A lone tryptophan stood out among the leucines, alanines and charged residues of the site, which spanned helices and loops of an SGNH/GDSL hydrolase family protein from Chloroflexota. A 64-residue minibinder faced it with two helices. All structures and outcomes came from computational prediction, and none was measured in an assay.

Target sequence: MILQYFINDIDIAAKSNGMQWDFAAPSVPPIADQSYLASFLFWRANYERLFHNVHDGRTEWEFYYAAYDNAYIFDIHRQEIERLIDAVEDRGARLIVLIFPNLLDPVGSVPYVDRVAQVFEARGITDILKLTDEAAARPLEERIVSPFDLHASVAFNRRIGDMLYDQFFAP

Starting binder sequence: SREEIIREIEALEAVAAYVSALLKEAEDQIKREGSTPSREYYKGALQEIIQIAEDRIKELKGML

Each variant carried one or more swaps in the binder and was compared with the parent, the best design up to that point.

The predicted outcome for A to K at position 53, relative to the parent, was a loss. The second-helix alanine had only grazed target L41, and the variant could not be placed reliably. A long, charged side chain may have been hard to accommodate beside that leucine.

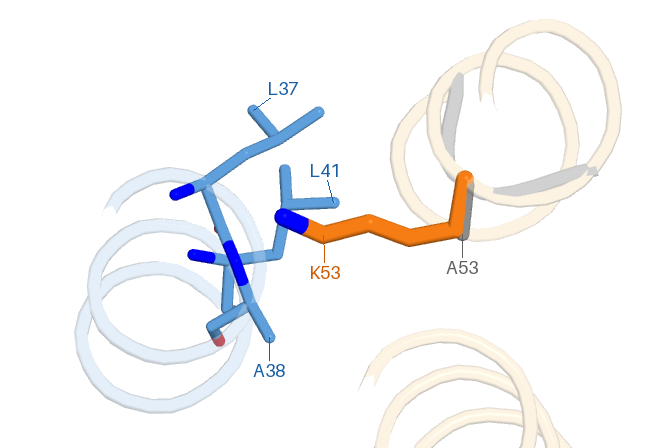
A to K at position 53, overlaid on the parent's pose near target L37, A38 and L41, with the old side chain gray, the new one orange and target residues blue. The close-ups each come from a single predicted structure, whose polar contacts are dashed; the description keeps to bonds found in a majority of the models.

V to I at position 15 produced essentially unaltered predicted binding. This first-helix valine rested against target A38, L41 and F42. Isoleucine kept that hydrophobic seat and also reached target A32, without evident benefit, so valine stayed.

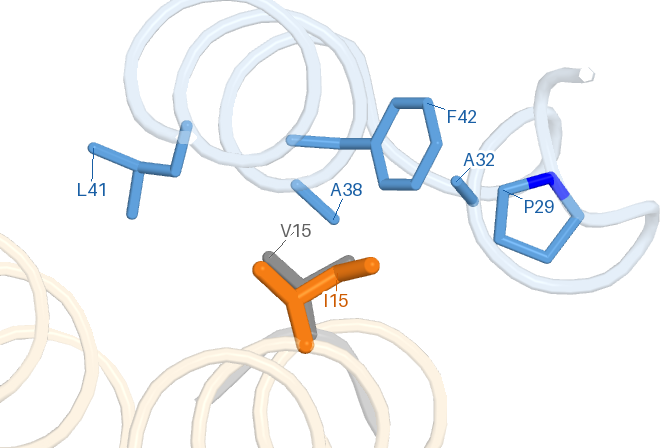
V to I at position 15, with target A32, A38, L41 and F42.

The variant with Q to E at position 29 was predicted to bind better and became the parent. Glutamine had hydrogen-bonded to target N53, whereas glutamate bonded to target H52, plausibly a good partner for a carboxylate. Binder Y41 also gained a hydrogen bond to target E48, while V19 and L46 lost touch with target A45.

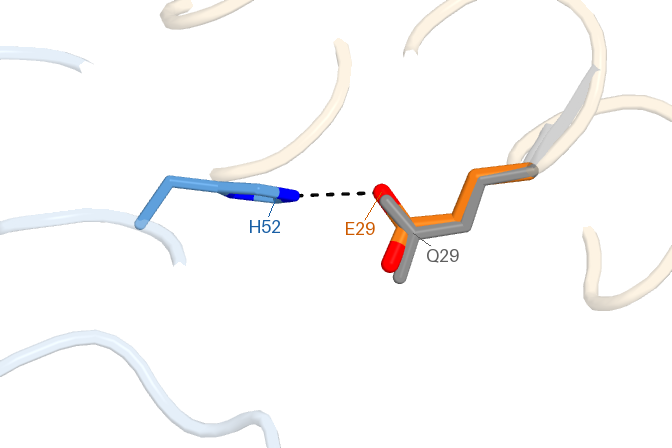
Q to E at position 29, with target H52 and the old binder overlaid on the new pose.

Against the parent, R to Y at position 39 with Y to L at position 42 was computed to bind more weakly. Binder R39 had scarcely reached target H52, but Y42 had lain against target E48, R49 and H52. No dependable pose emerged. Losing the broad ring was a plausible cause, although neither swap was isolated.

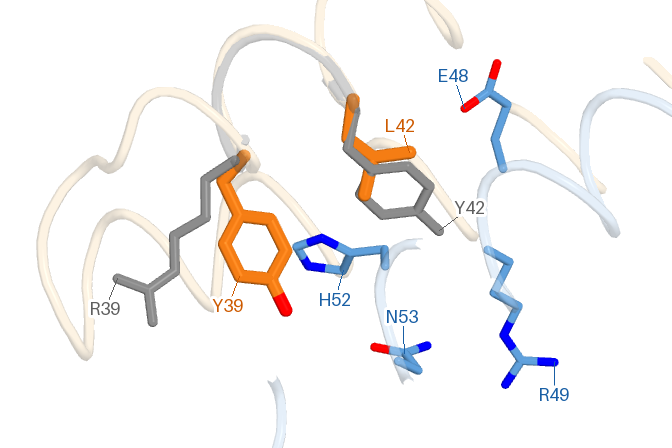
R to Y at position 39 and Y to L at position 42, overlaid on the parent's pose near target E48, R49, H52 and N53.

Under L to S at position 12 and Y to I at position 42, predicted affinity fell sharply, and the binder's placement was uncertain. Small, polar serine replaced a leucine that had covered target L37 and A38, while isoleucine removed the ring beside target E48, R49 and H52. Either could have mattered.

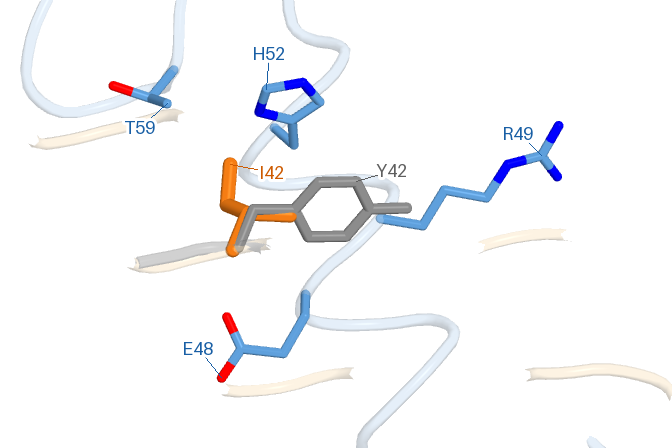
Y to I at position 42, overlaid on the parent's pose near target E48, R49 and H52.

S to E at position 38 was predicted to be strongly affinity-enhancing and was carried forward. Near the start of the second helix, serine had only brushed target H52, T59 and E62. The longer glutamate hydrogen-bonded to target T59 and lay against W61, which apparently outweighed the nearby like charge of target E62.

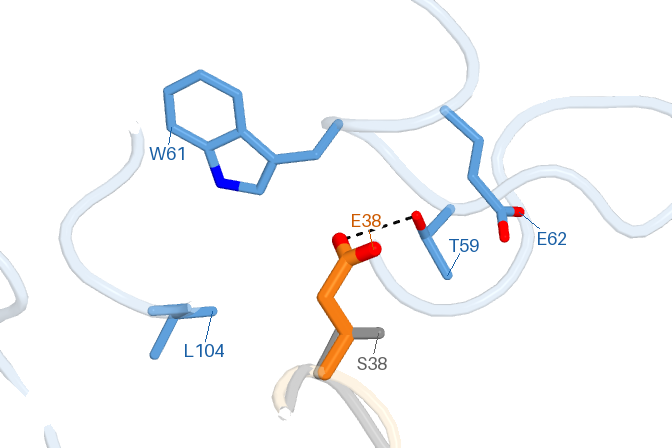
S to E at position 38, with target T59, W61 and E62 and the old binder overlaid on the new pose.

For R to K at position 7 with Y to L at position 42, the computed outcome was a large loss, with no trustworthy pose. Binder R7 had hydrogen-bonded to target Q34, and Y42 had covered target E48, R49 and H52. Every variant lacking Y42 had fared poorly, suggesting a need for the ring, though each carried another swap.

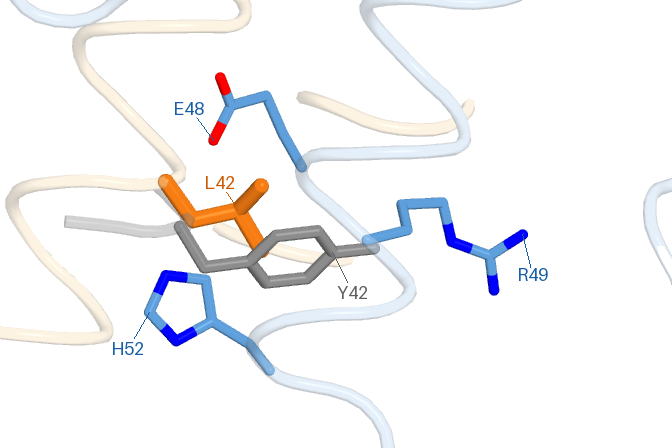
Y to L at position 42, with target E48, R49 and H52.

L to F at position 12 left modelled binding about the same and was not kept. The ring retained target L37 and A38 and added S35 and L41. Losses elsewhere, including the contact of binder I52 with target L37, may have offset the wider coverage.

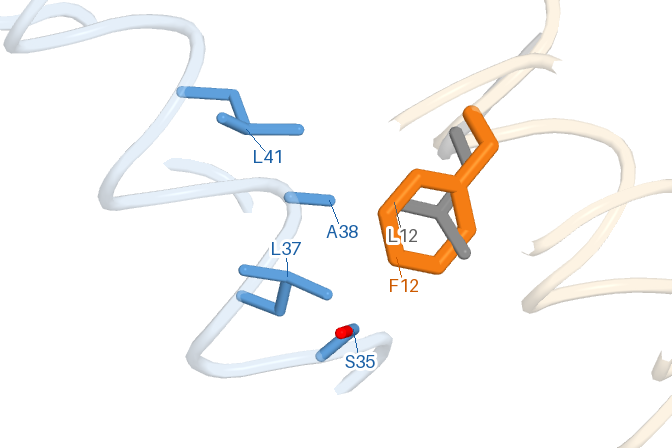
L to F at position 12, with target S35, L37, A38 and L41.

The variant with R to E at position 56 was expected to bind about as well as the parent, which was retained. Both side chains leaned on target L37 from the end of the second helix, probably through their aliphatic portions, so the sign of the charge seemed unimportant.

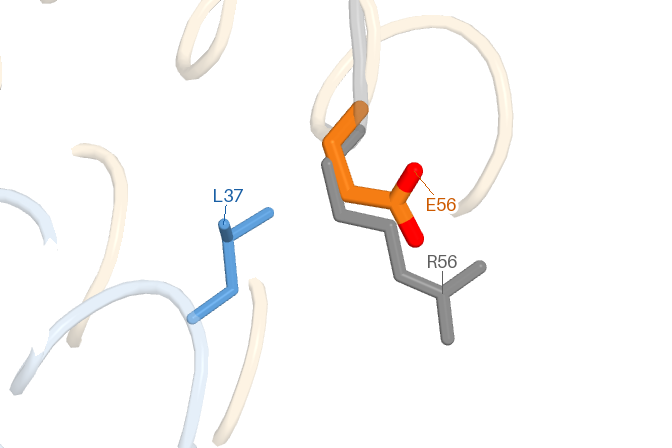
R to E at position 56, with target L37.

Compared with the parent, Y to K at position 41 with E to L at position 48 was far weaker in prediction. Binder Y41 had nestled against target L104, P147 and L150, hydrogen-bonding to target E48 and the P147 backbone. The binder's own E48 had touched target F148. Neither replacement held a stable contact, so both positions lost their grip together.

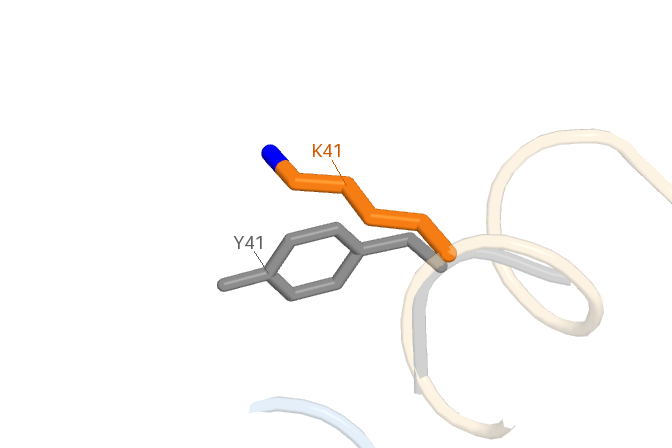
Y to K at position 41, with the old binder overlaid on the new pose and no target residue near enough to draw.

Under four swaps, Y to P at position 18, L to Q at position 22, A to V at position 45 and R to E at position 56, predicted affinity rose, and this variant became the parent. Proline gave up the tyrosine's contacts with target F42, N46 and R49. Glutamine left target R49 and hydrogen-bonded to the target A45 backbone, while valine kept target E48 and added F148. Binder E56 still touched target L37 and had earlier been neutral alone. The new bond and added hydrophobic contact may have helped, but neither was isolated.

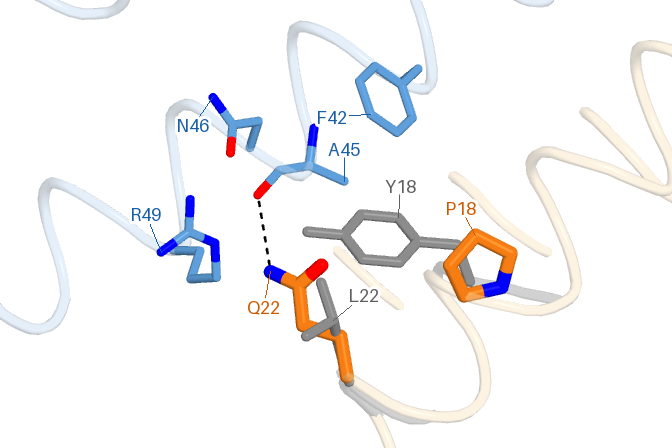
Y to P at position 18 and L to Q at position 22, with target F42, A45, N46 and R49.

The combination of R to Y at position 7, V to R at position 15, Q to W at position 22 and E to L at position 56 was modelled as strongly affinity-lowering. Tyrosine reached target A32, and leucine stayed on target L37. Tryptophan spread widely but forfeited the backbone bond to target A45, and arginine brought charge to the hydrophobic patch at target A38 and F42, leaving L41. Binder E38 also lost its bond to target T59. The damage could not be assigned to one swap.

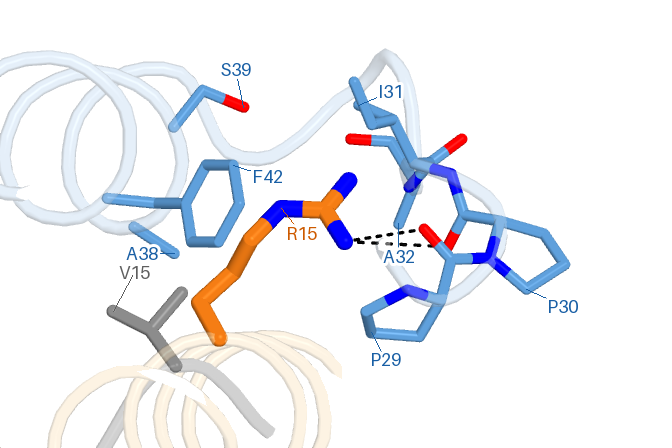
V to R at position 15, with target I31, A32, A38 and F42.

The predicted outcome for L to M at position 12 was no appreciable change, and leucine stayed. Methionine covered the same target residues, L37 and A38, consistent with a position that accepted several sizeable hydrophobic side chains.

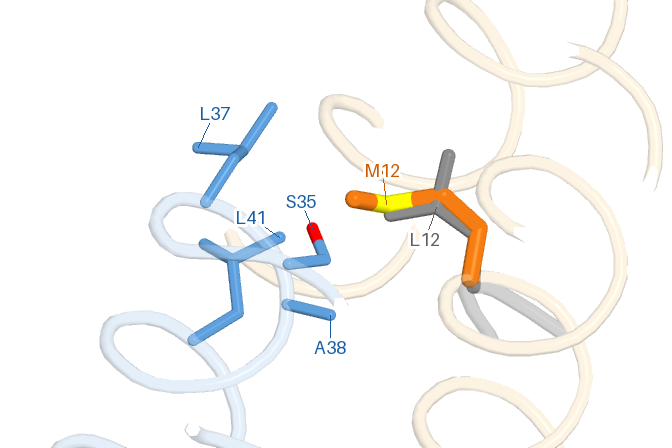
L to M at position 12, with target S35, L37, A38 and L41.

Y to A at position 41 with I to E at position 52 produced much weaker computed binding. Alanine kept none of the tyrosine's contacts, including those with target L104, P147 and L150. Glutamate formed a salt bridge with target R44 but surrendered the isoleucine's contacts with target L37 and F148. The ion pair apparently could not compensate for these combined losses.

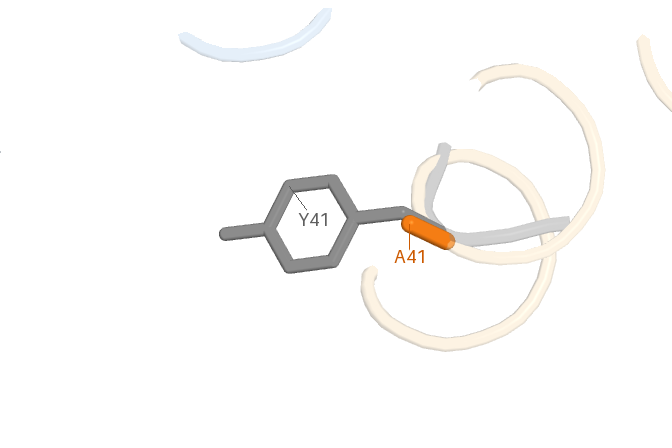
Y to A at position 41, with the old binder overlaid on the new pose and no target residue within drawing range.

The variant with L to V at position 12, E to I at position 29, P to M at position 37 and E to M at position 38 was predicted to bind far worse. The shorter valine hardly reached target L37 and A38. Both methionines found target L104, but the hydrogen bonds from positions 29 and 38 to target H52 and T59 were gone. Hydrophobic contact seemed a poor substitute, although the swaps were not separated.

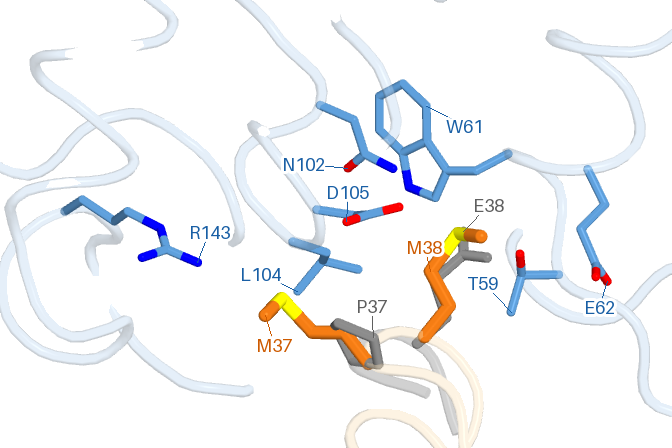
P to M at position 37 and E to M at position 38, with target T59, W61, L104 and D105.

Beside the parent, V to M at position 15 with I to F at position 49 was much weaker in the model. Methionine still met target A38, L41 and F42, and phenylalanine still met target L41, R44, A45 and F148. Those contacts did not explain the drop. Extra bulk may have disturbed the fit, since binder Y41 lost a bond to target R44 and I52 left target F148.

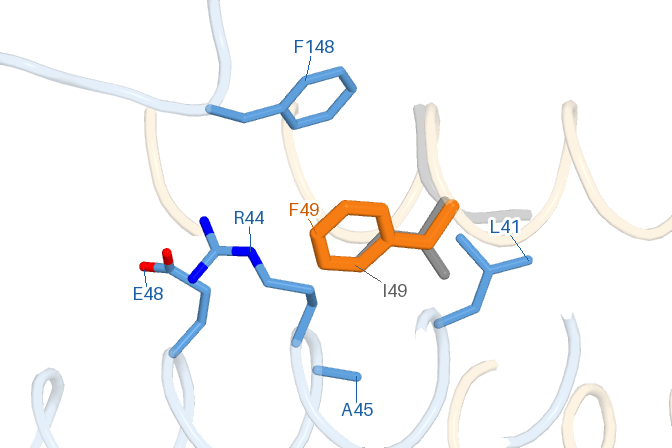
I to F at position 49, with target L41, R44, A45 and F148.

Under P to V at position 37, expected affinity dropped steeply. Valine kept the proline's contact with target D105 and added L104, but binder Y41 no longer lay against target P147, nor I52 against target L37. Proline's rigidity may have set the start of the second helix in a way that valine could not.

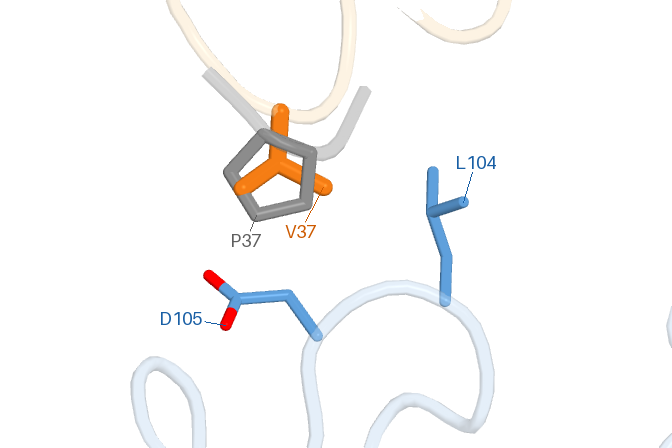
P to V at position 37, with target L104 and D105.

E to D at position 8 with A to L at position 14 was predicted to be affinity-enhancing, and both swaps were kept. The shorter aspartate lost the hydrogen bond to target S35. Leucine reached target I31, where alanine had made no lasting contact, and binder A11 met target Q34. The new hydrophobic pairing was a plausible contributor but was not tested alone.

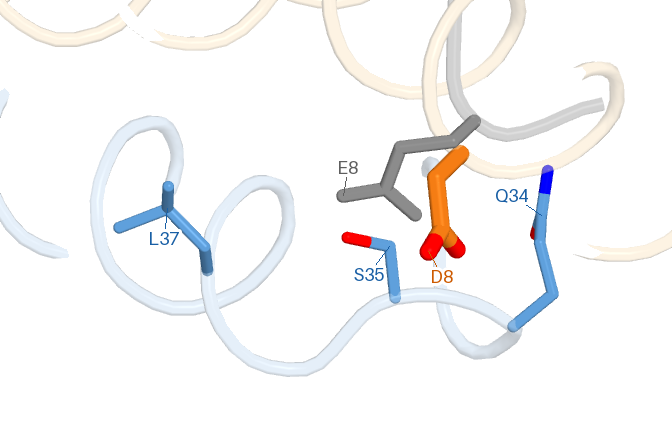
E to D at position 8, with target Q34, S35 and L37.

For E to Q at position 38, the computed outcome was a loss, so glutamate stayed. Glutamine dropped the hydrogen bond to target T59 and only skimmed W61. Although it removed the like charge near target E62, the neutral amide appeared unable to hold the carboxylate's place.

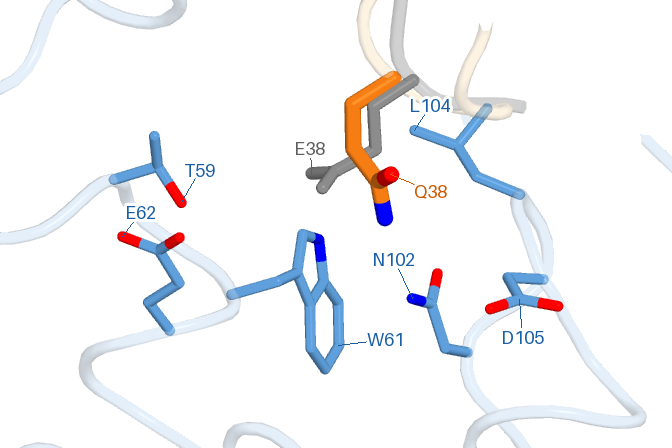
E to Q at position 38, with target T59, W61, E62 and D105.

The best design overall carried D8, L14, P18, Q22, E29, E38, V45 and E56 in place of the starting residues. It had a confidently modelled interface and was predicted to bind far better than the starting binder.

Final binder sequence: SREEIIRDIEALELVAAPVSAQLKEAEDEIKREGSTPEREYYKGVLQEIIQIAEDEIKELKGML

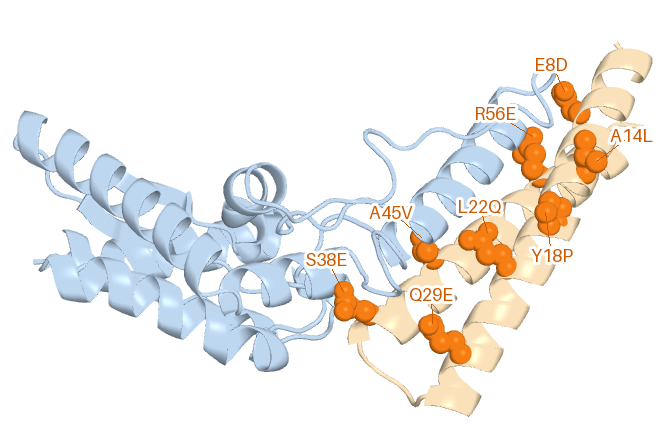
The final complex, with the target pale blue, the binder pale orange and side chains that differ from the start as orange spheres.

The predictions favored a hydrophobic center. Binder position 12 accepted leucine, methionine or phenylalanine over target L37 and A38, and position 15 accepted valine or isoleucine beside target L41 and F42. The best design held isoleucines at 49 and 52 against target L41 and F148, with V45 also on F148 and L14 on target I31.

Toward the site's other end, the predictions favored glutamate at 38 for target T59 and W61, glutamate at 29 for target H52, and proline at 37. They also favored keeping Y41 against target L104, P147 and L150 and Y42 against target E48, R49 and H52, although these tyrosines were only replaced alongside other swaps. Position 56 tolerated either charge.

The swaps to avoid on this evidence were lysine at 53, valine at 37 and glutamine at 38. Combined swaps also argued, less directly, against charge at 15 or 52, small side chains at 12 and added bulk at 49.